Ferrous iron transport protein A, here from Rhodobacterales, is a small component of a bacterial iron uptake system. The site addressed by this antibody Fv combined a short helix and its flanking loops near the N-terminus with a second loop from the middle of the chain.

Target sequence: MMNARQMPLAFAPEEARLAVTGLAGCKEMQKRLSEMGLHVGGEVKVIRGCVTGPLLLAVGKSRLALGQEMSRKIFVTPLQDR

Starting antibody: VH: QVQLVQSGAEVKKPGASVKVSCKGSGYRFEYYHTHWVRQAPGQRLEWIGEIHAFMGRTRYNQKFKGRVTLTVDISASTAYMELSSLRSEDTAVYYCARLDKSNGAMDIWGQGTLVTVSS VL: DVVMTQSPLSLPVTPGEPASISCRSSQSLVDDFGDNYLNWYLQKPGQSPQLLIYGASNRASGVPDRFSGSGSGTDFTLKISRVEAEDVGVYYCMQRYEKEYTFGQGTKVEIK

Antibody residues are marked HC for the heavy chain and LC for the light chain, with sequential numbering along each. The heavy chain mainly covered target R5 to A16, while the light chain lay against target R48 to L56. All structures and effects on binding described here were computed, not measured.

The first variant, HC Y32F + LC F33N, gave a predicted loss against the starting design. HC F32 still touched target F11, as the tyrosine had. In CDR-L1, however, LC F33 had rested on target R48, P54 and L56, whereas the small, polar asparagine only grazed target C50. The salt bridge from LC D31 to target R48 also disappeared. Lost aromatic packing was a plausible cause, though the substitutions were not separated.

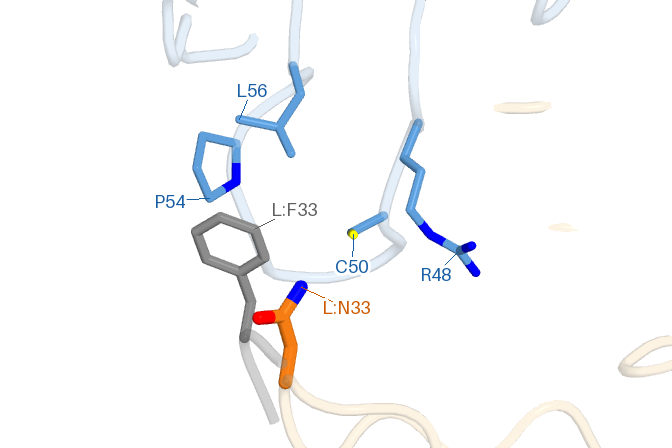
LC F33N, with the old side chain in gray, the new one in orange, and target R48, C50, P54 and L56 in blue. In every panel, a dashed line is a polar contact in that particular model; only those that persist from model to model count as bonds in the text.

LC Y37F left predicted binding about the same. Removing the hydroxyl cost a hydrogen bond to target R48, while the ring stayed against target V51. That bond apparently contributed little, and the starting design was kept.

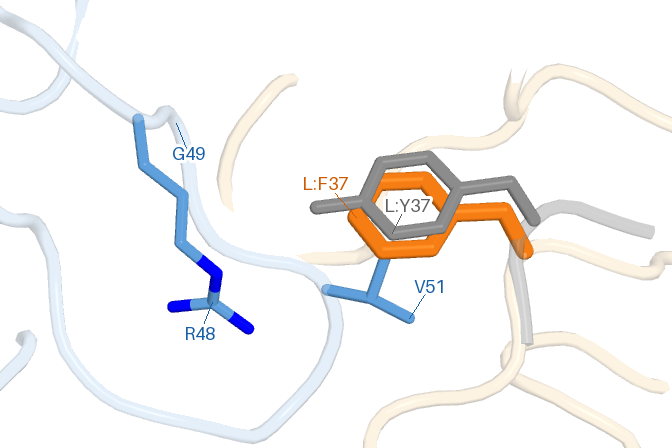
LC Y37F beside target R48, G49 and V51.

With HC F54N + LC F33Q, the modelled interaction got weaker. HC F54, in CDR-H2, had spanned target R5, Q6, M7 and P78. Asparagine reached only R5, touching it and hydrogen bonding to its backbone. LC Q33 found no lasting partner. Both substitutions traded a broad nonpolar ring for an amide, and the new hydrogen bond seemed too little compensation.

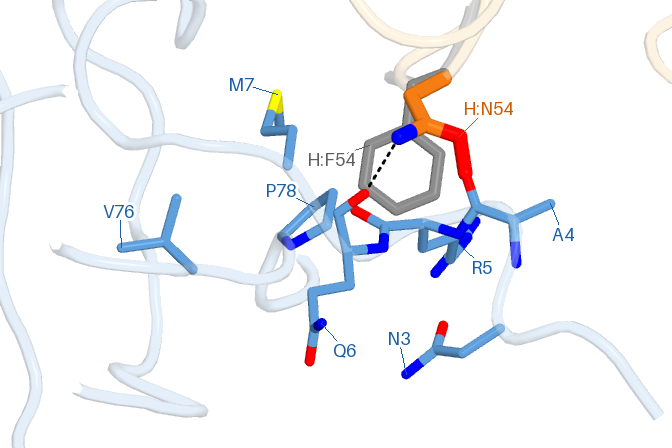
HC F54N with target R5, Q6, M7 and P78.

LC D31Y + LC Y37K made no appreciable difference to the prediction. LC Y31 replaced a salt bridge to target R48 with hydrogen bonds to E14 and R48 and packing against R48 and C50, while LC K37 lost its predecessor's hold on the target. Nearby, LC D32 formed a salt bridge to target R48 as LC D35 gave one up. Gains and losses may have cancelled, and neither substitution was kept.

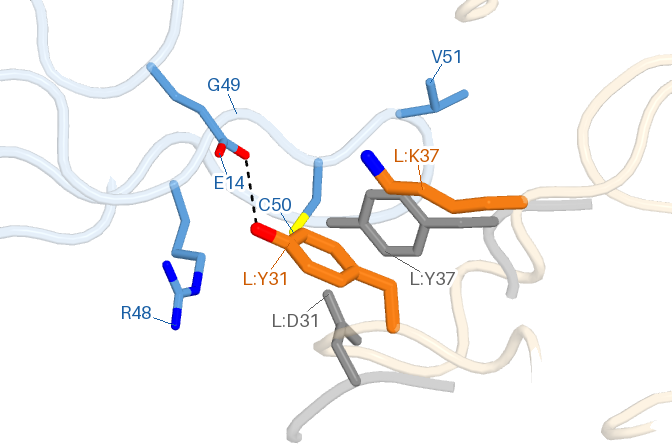
LC D31Y + LC Y37K near target E14, R48, C50 and V51.

LC N58P was neutral in the model. The CDR-L2 asparagine had only brushed target T52, and proline settled more fully against it. This added contact brought no evident benefit, so the starting design remained the best so far.

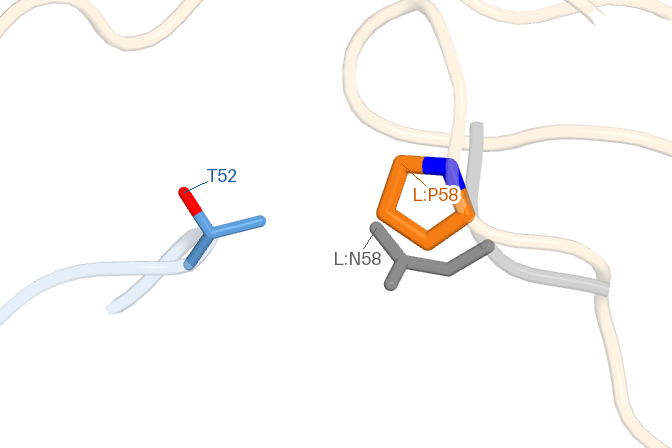
LC N58P next to target T52.

HC K101E was expected to hurt binding. The CDR-H3 lysine had lain along target A12 and P13, but glutamate made only glancing contact with A10, F11 and C50. LC F33 also slipped off target P54. Glutamate offers less hydrocarbon for packing than lysine, and its negative charge may have been unwelcome near target E14.

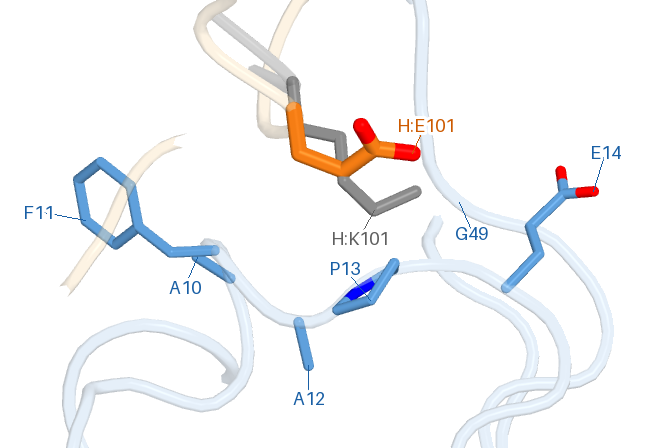
HC K101E alongside target F11, A12, P13 and E14.

The variant HC F54W + LC G55Y was predicted to bind more weakly. Tryptophan kept the phenylalanine's partners and added target T77, and LC Y55 leaned on target V51. Elsewhere, though, HC H33 and HC K101 lost target P13, and HC H52 lost its hydrogen bond to the backbone of target F11. Extra bulk at either position may have nudged the heavy chain out of its fit.

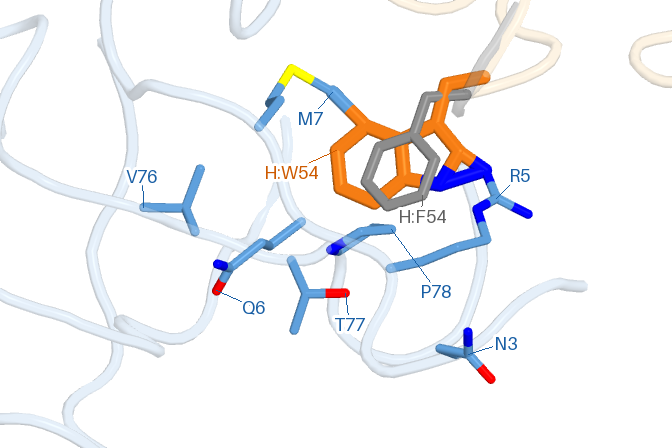
HC F54W among target R5, Q6, M7, T77 and P78.

HC D100N + LC Y37W produced a predicted gain and became the best design so far. The tryptophan gave up the tyrosine's hydrogen bond but spread across target R48, G49, C50 and V51, and LC F33 now reached target A65. HC D100 had scarcely met target F11, and asparagine had no stable contact at all. The gain came despite HC K101 losing its packing on target A12 and P13, and LC D35 its salt bridge to target R48. A broad indole covering the loop was an attractive explanation, but removing the aspartate's charge could also have mattered.

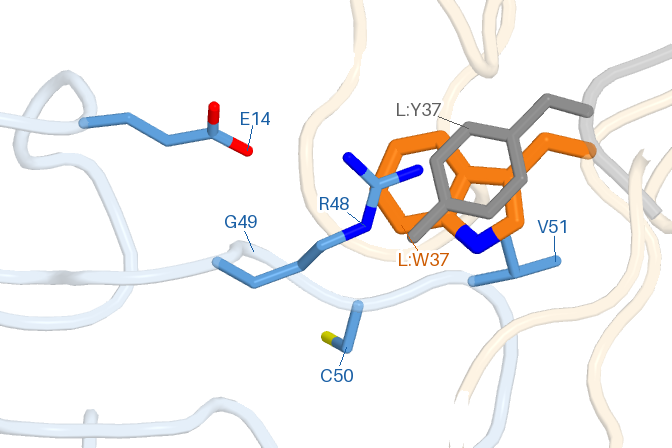
LC Y37W with target R48, G49, C50 and V51.

On that new background, HC R57Y + LC W37D caused a large predicted loss. HC R57 had hydrogen bonded to the backbone of target E14 and E15, and LC W37 had covered target R48 to V51. The variant could not be placed reliably on the target, so its contacts were unknown. Replacing the indole with a small charged group probably sacrificed packing, but the blame could not be divided.

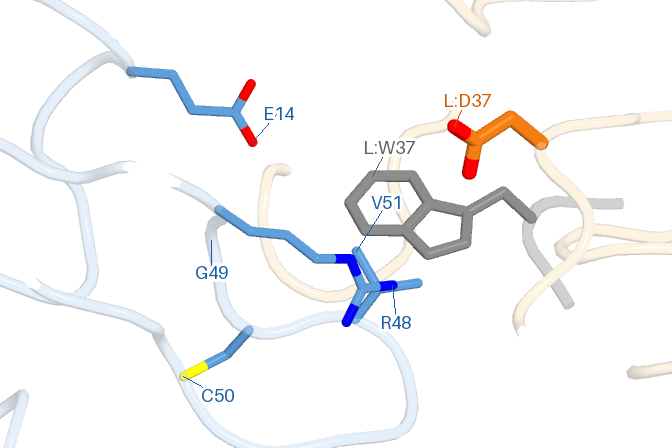
LC W37D and the target stretch from R48 to V51.

LC R96K + LC Y97V left the modelled interaction essentially unchanged and was not carried forward. Neither CDR-L3 residue had held the target consistently, and afterward the lysine merely skimmed target E14. Other contacts shuffled: LC D35 regained its salt bridge to target R48, for instance, while LC W37 stopped touching that arginine. Both substituted positions appeared peripheral.

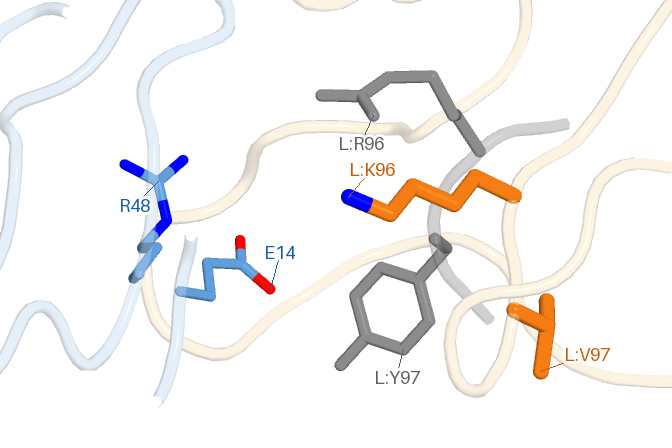
LC R96K + LC Y97V near target E14 and R48.

For HC G104I + LC Y54N, predicted binding was far weaker. The CDR-H3 glycine had sat just within reach of target C50, and the framework tyrosine had rested on target T52. No trustworthy arrangement of the new complex emerged. A branched isoleucine might have crowded the target loop, or the asparagine might have withdrawn its support, but there were no contacts to settle the question.

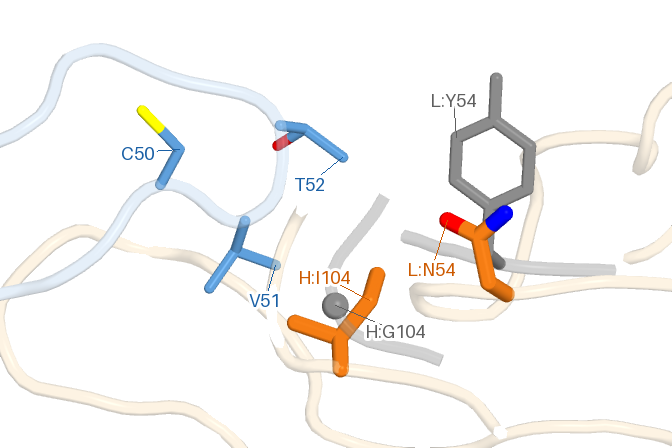
HC G104I + LC Y54N with target C50, V51 and T52.

HC Y31W + LC Y97F brought neither a predicted gain nor a loss. Tryptophan preserved the CDR-H1 packing on target M7, P8 and F11 and added a hydrogen bond to the backbone of target Q6. LC F97 remained without a steady partner. HC M55 lost target L18 and LC F33 lost target A65, perhaps offsetting the new bond. The pair was not retained.

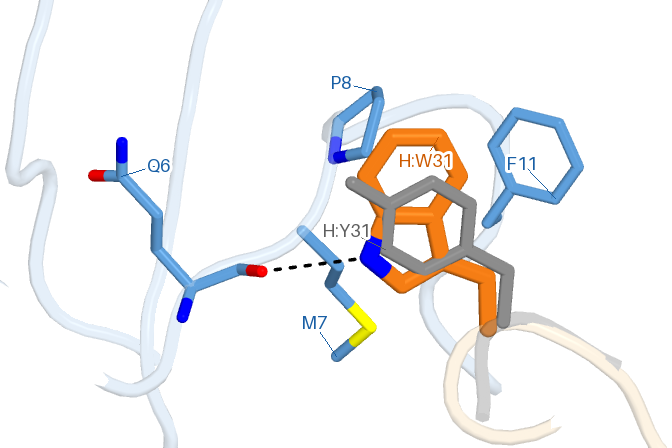
HC Y31W beside target Q6, M7, P8 and F11.

HC G104S made the modelled interaction stronger and joined the best design so far. Where glycine had hardly reached target C50, serine formed a hydrogen bond to its backbone. This was the only substitution and no other contact changed, so the bond was the likely source of the benefit. Serine seemed small enough to fit beside the loop while offering it a hydroxyl.

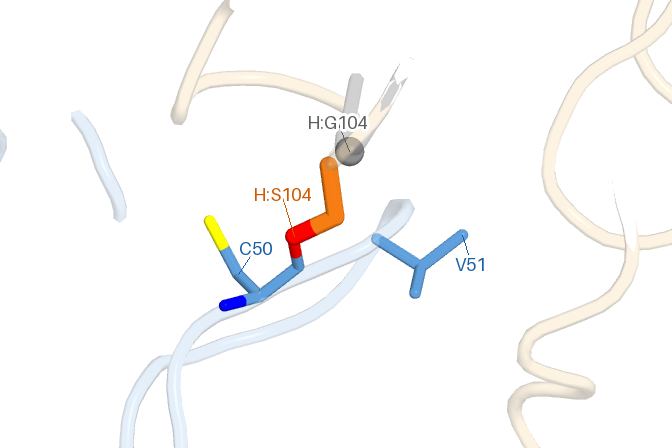
HC G104S next to target C50 and V51.

HC Y31R + HC S104D led to a predicted loss against that design. Arginine kept target P8 and F11 but let go of M7, and aspartate lost the bond to the target C50 backbone, only brushing C50 and V51. Unlike serine, a charged aspartate side chain cannot donate a hydrogen bond and is costly to bury. Either substitution could have hurt, and new packing between LC Y97 and target R48 did not rescue the pair.

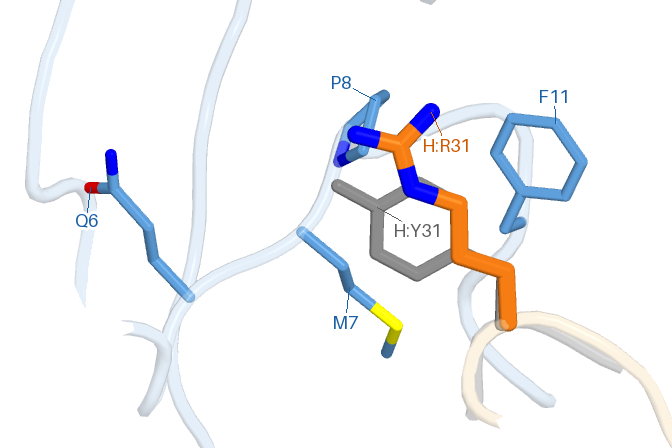
HC Y31R with target Q6, M7, P8 and F11.

The variant HC M55V + LC Y97F was predicted to bind more tightly, and both substitutions were carried forward. Valine kept target P13 and P78 but gave up the methionine's contacts with M7 and L18, while LC F97 just grazed target R48. These contacts did not explain the gain. A compact, less flexible side chain may have suited CDR-H2, especially as LC Y97F had earlier been part of a neutral pair, but neither substitution was tested alone.

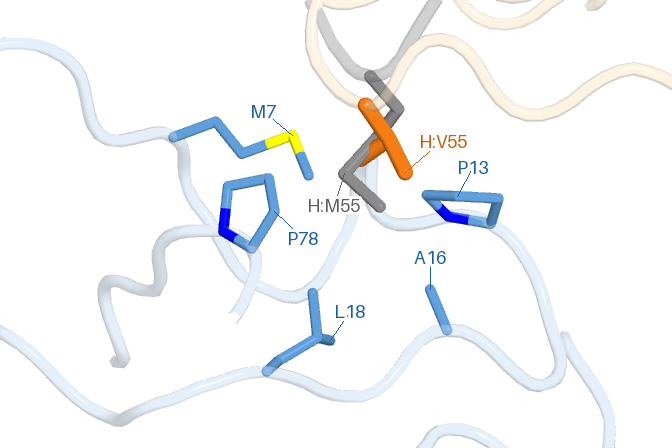
HC M55V among target M7, P13, L18 and P78.

With HC Y31W + HC R57T, predicted binding held level, and the best design so far stood. Tryptophan again added a hydrogen bond to the backbone of target Q6. The short threonine lost the arginine's bonds to the backbone of target E14 and E15, only skimming P13 and A16, and HC V55 came away from target P78. The changes may have balanced, which suggested that HC R57 was not indispensable.

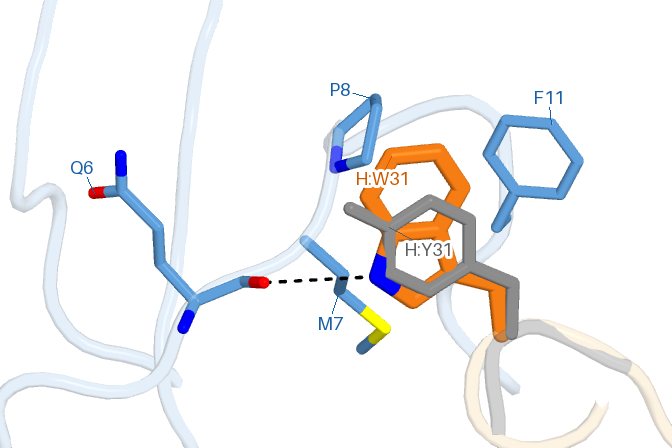
HC Y31W near target Q6, M7, P8 and F11.

HC Y32M + LC G55F was expected to hurt binding severely. Methionine retained little of the tyrosine's contact with target F11, while the new phenylalanine pressed against target V51 and T52. LC D31 and LC D35 gained salt bridges to target R48, but CDR-H3 lost the hydrogen bonds from HC S102 to target Q68 and from HC S104 to target C50. As with LC G55Y, a ring at this position coincided with lost heavy-chain contacts, suggesting a shifted fit, though both variants carried a second substitution.

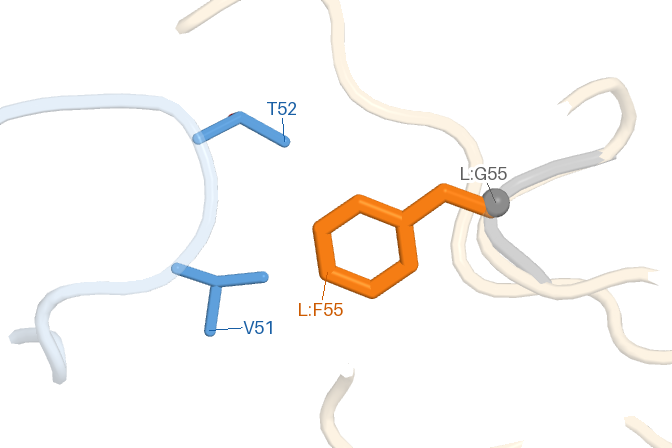
LC G55F beside target V51 and T52, with the old binder laid onto the new pose.

The best design overall carried HC M55V + HC D100N + HC G104S + LC Y37W + LC Y97F. It showed a large predicted gain over the start, with a confidently modelled interface.

Final antibody: VH: QVQLVQSGAEVKKPGASVKVSCKGSGYRFEYYHTHWVRQAPGQRLEWIGEIHAFVGRTRYNQKFKGRVTLTVDISASTAYMELSSLRSEDTAVYYCARLNKSNSAMDIWGQGTLVTVSS VL: DVVMTQSPLSLPVTPGEPASISCRSSQSLVDDFGDNWLNWYLQKPGQSPQLLIYGASNRASGVPDRFSGSGSGTDFTLKISRVEAEDVGVYYCMQRFEKEYTFGQGTKVEIK

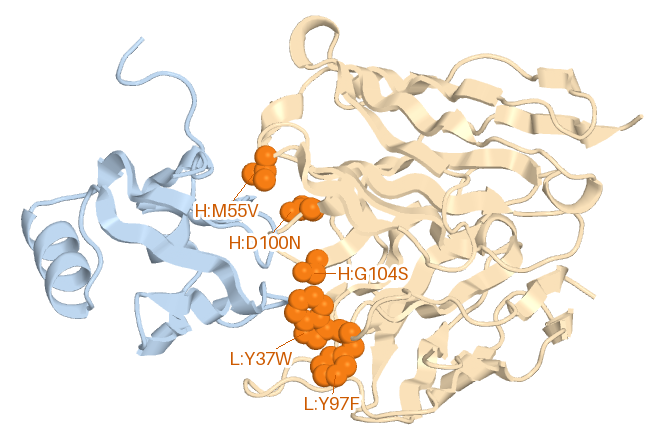
The final complex, with the target in pale blue, the antibody in pale orange, and side chains that differ from the start as orange spheres.

The predictions favored aromatic cover over both halves of the site. On the heavy chain, that meant rings at positions 31, 32 and 54 around target M7, P8, F11 and P78, with HC H33, HC H52 and a compact HC V55 against target P13. On the light chain, it meant F33 on target P54, L56 and A65, and W37 along target R48 to V51. The favored polar contacts mostly addressed the target's backbone: a small hydroxyl at HC 104 for C50, HC H52 for F11, HC K101 for A12, and LC D35 for G53 as well as the T52 side chain. Salt bridges to target R48 appeared dispensable.

The predictions argued against glutamate at HC 101. With less certainty, because the substitutions came in pairs, they also disfavored amides in place of the rings at LC 33, LC 54 and HC 54, aspartate at LC 37, bulk or negative charge at HC 104, and an aromatic side chain in place of LC G55.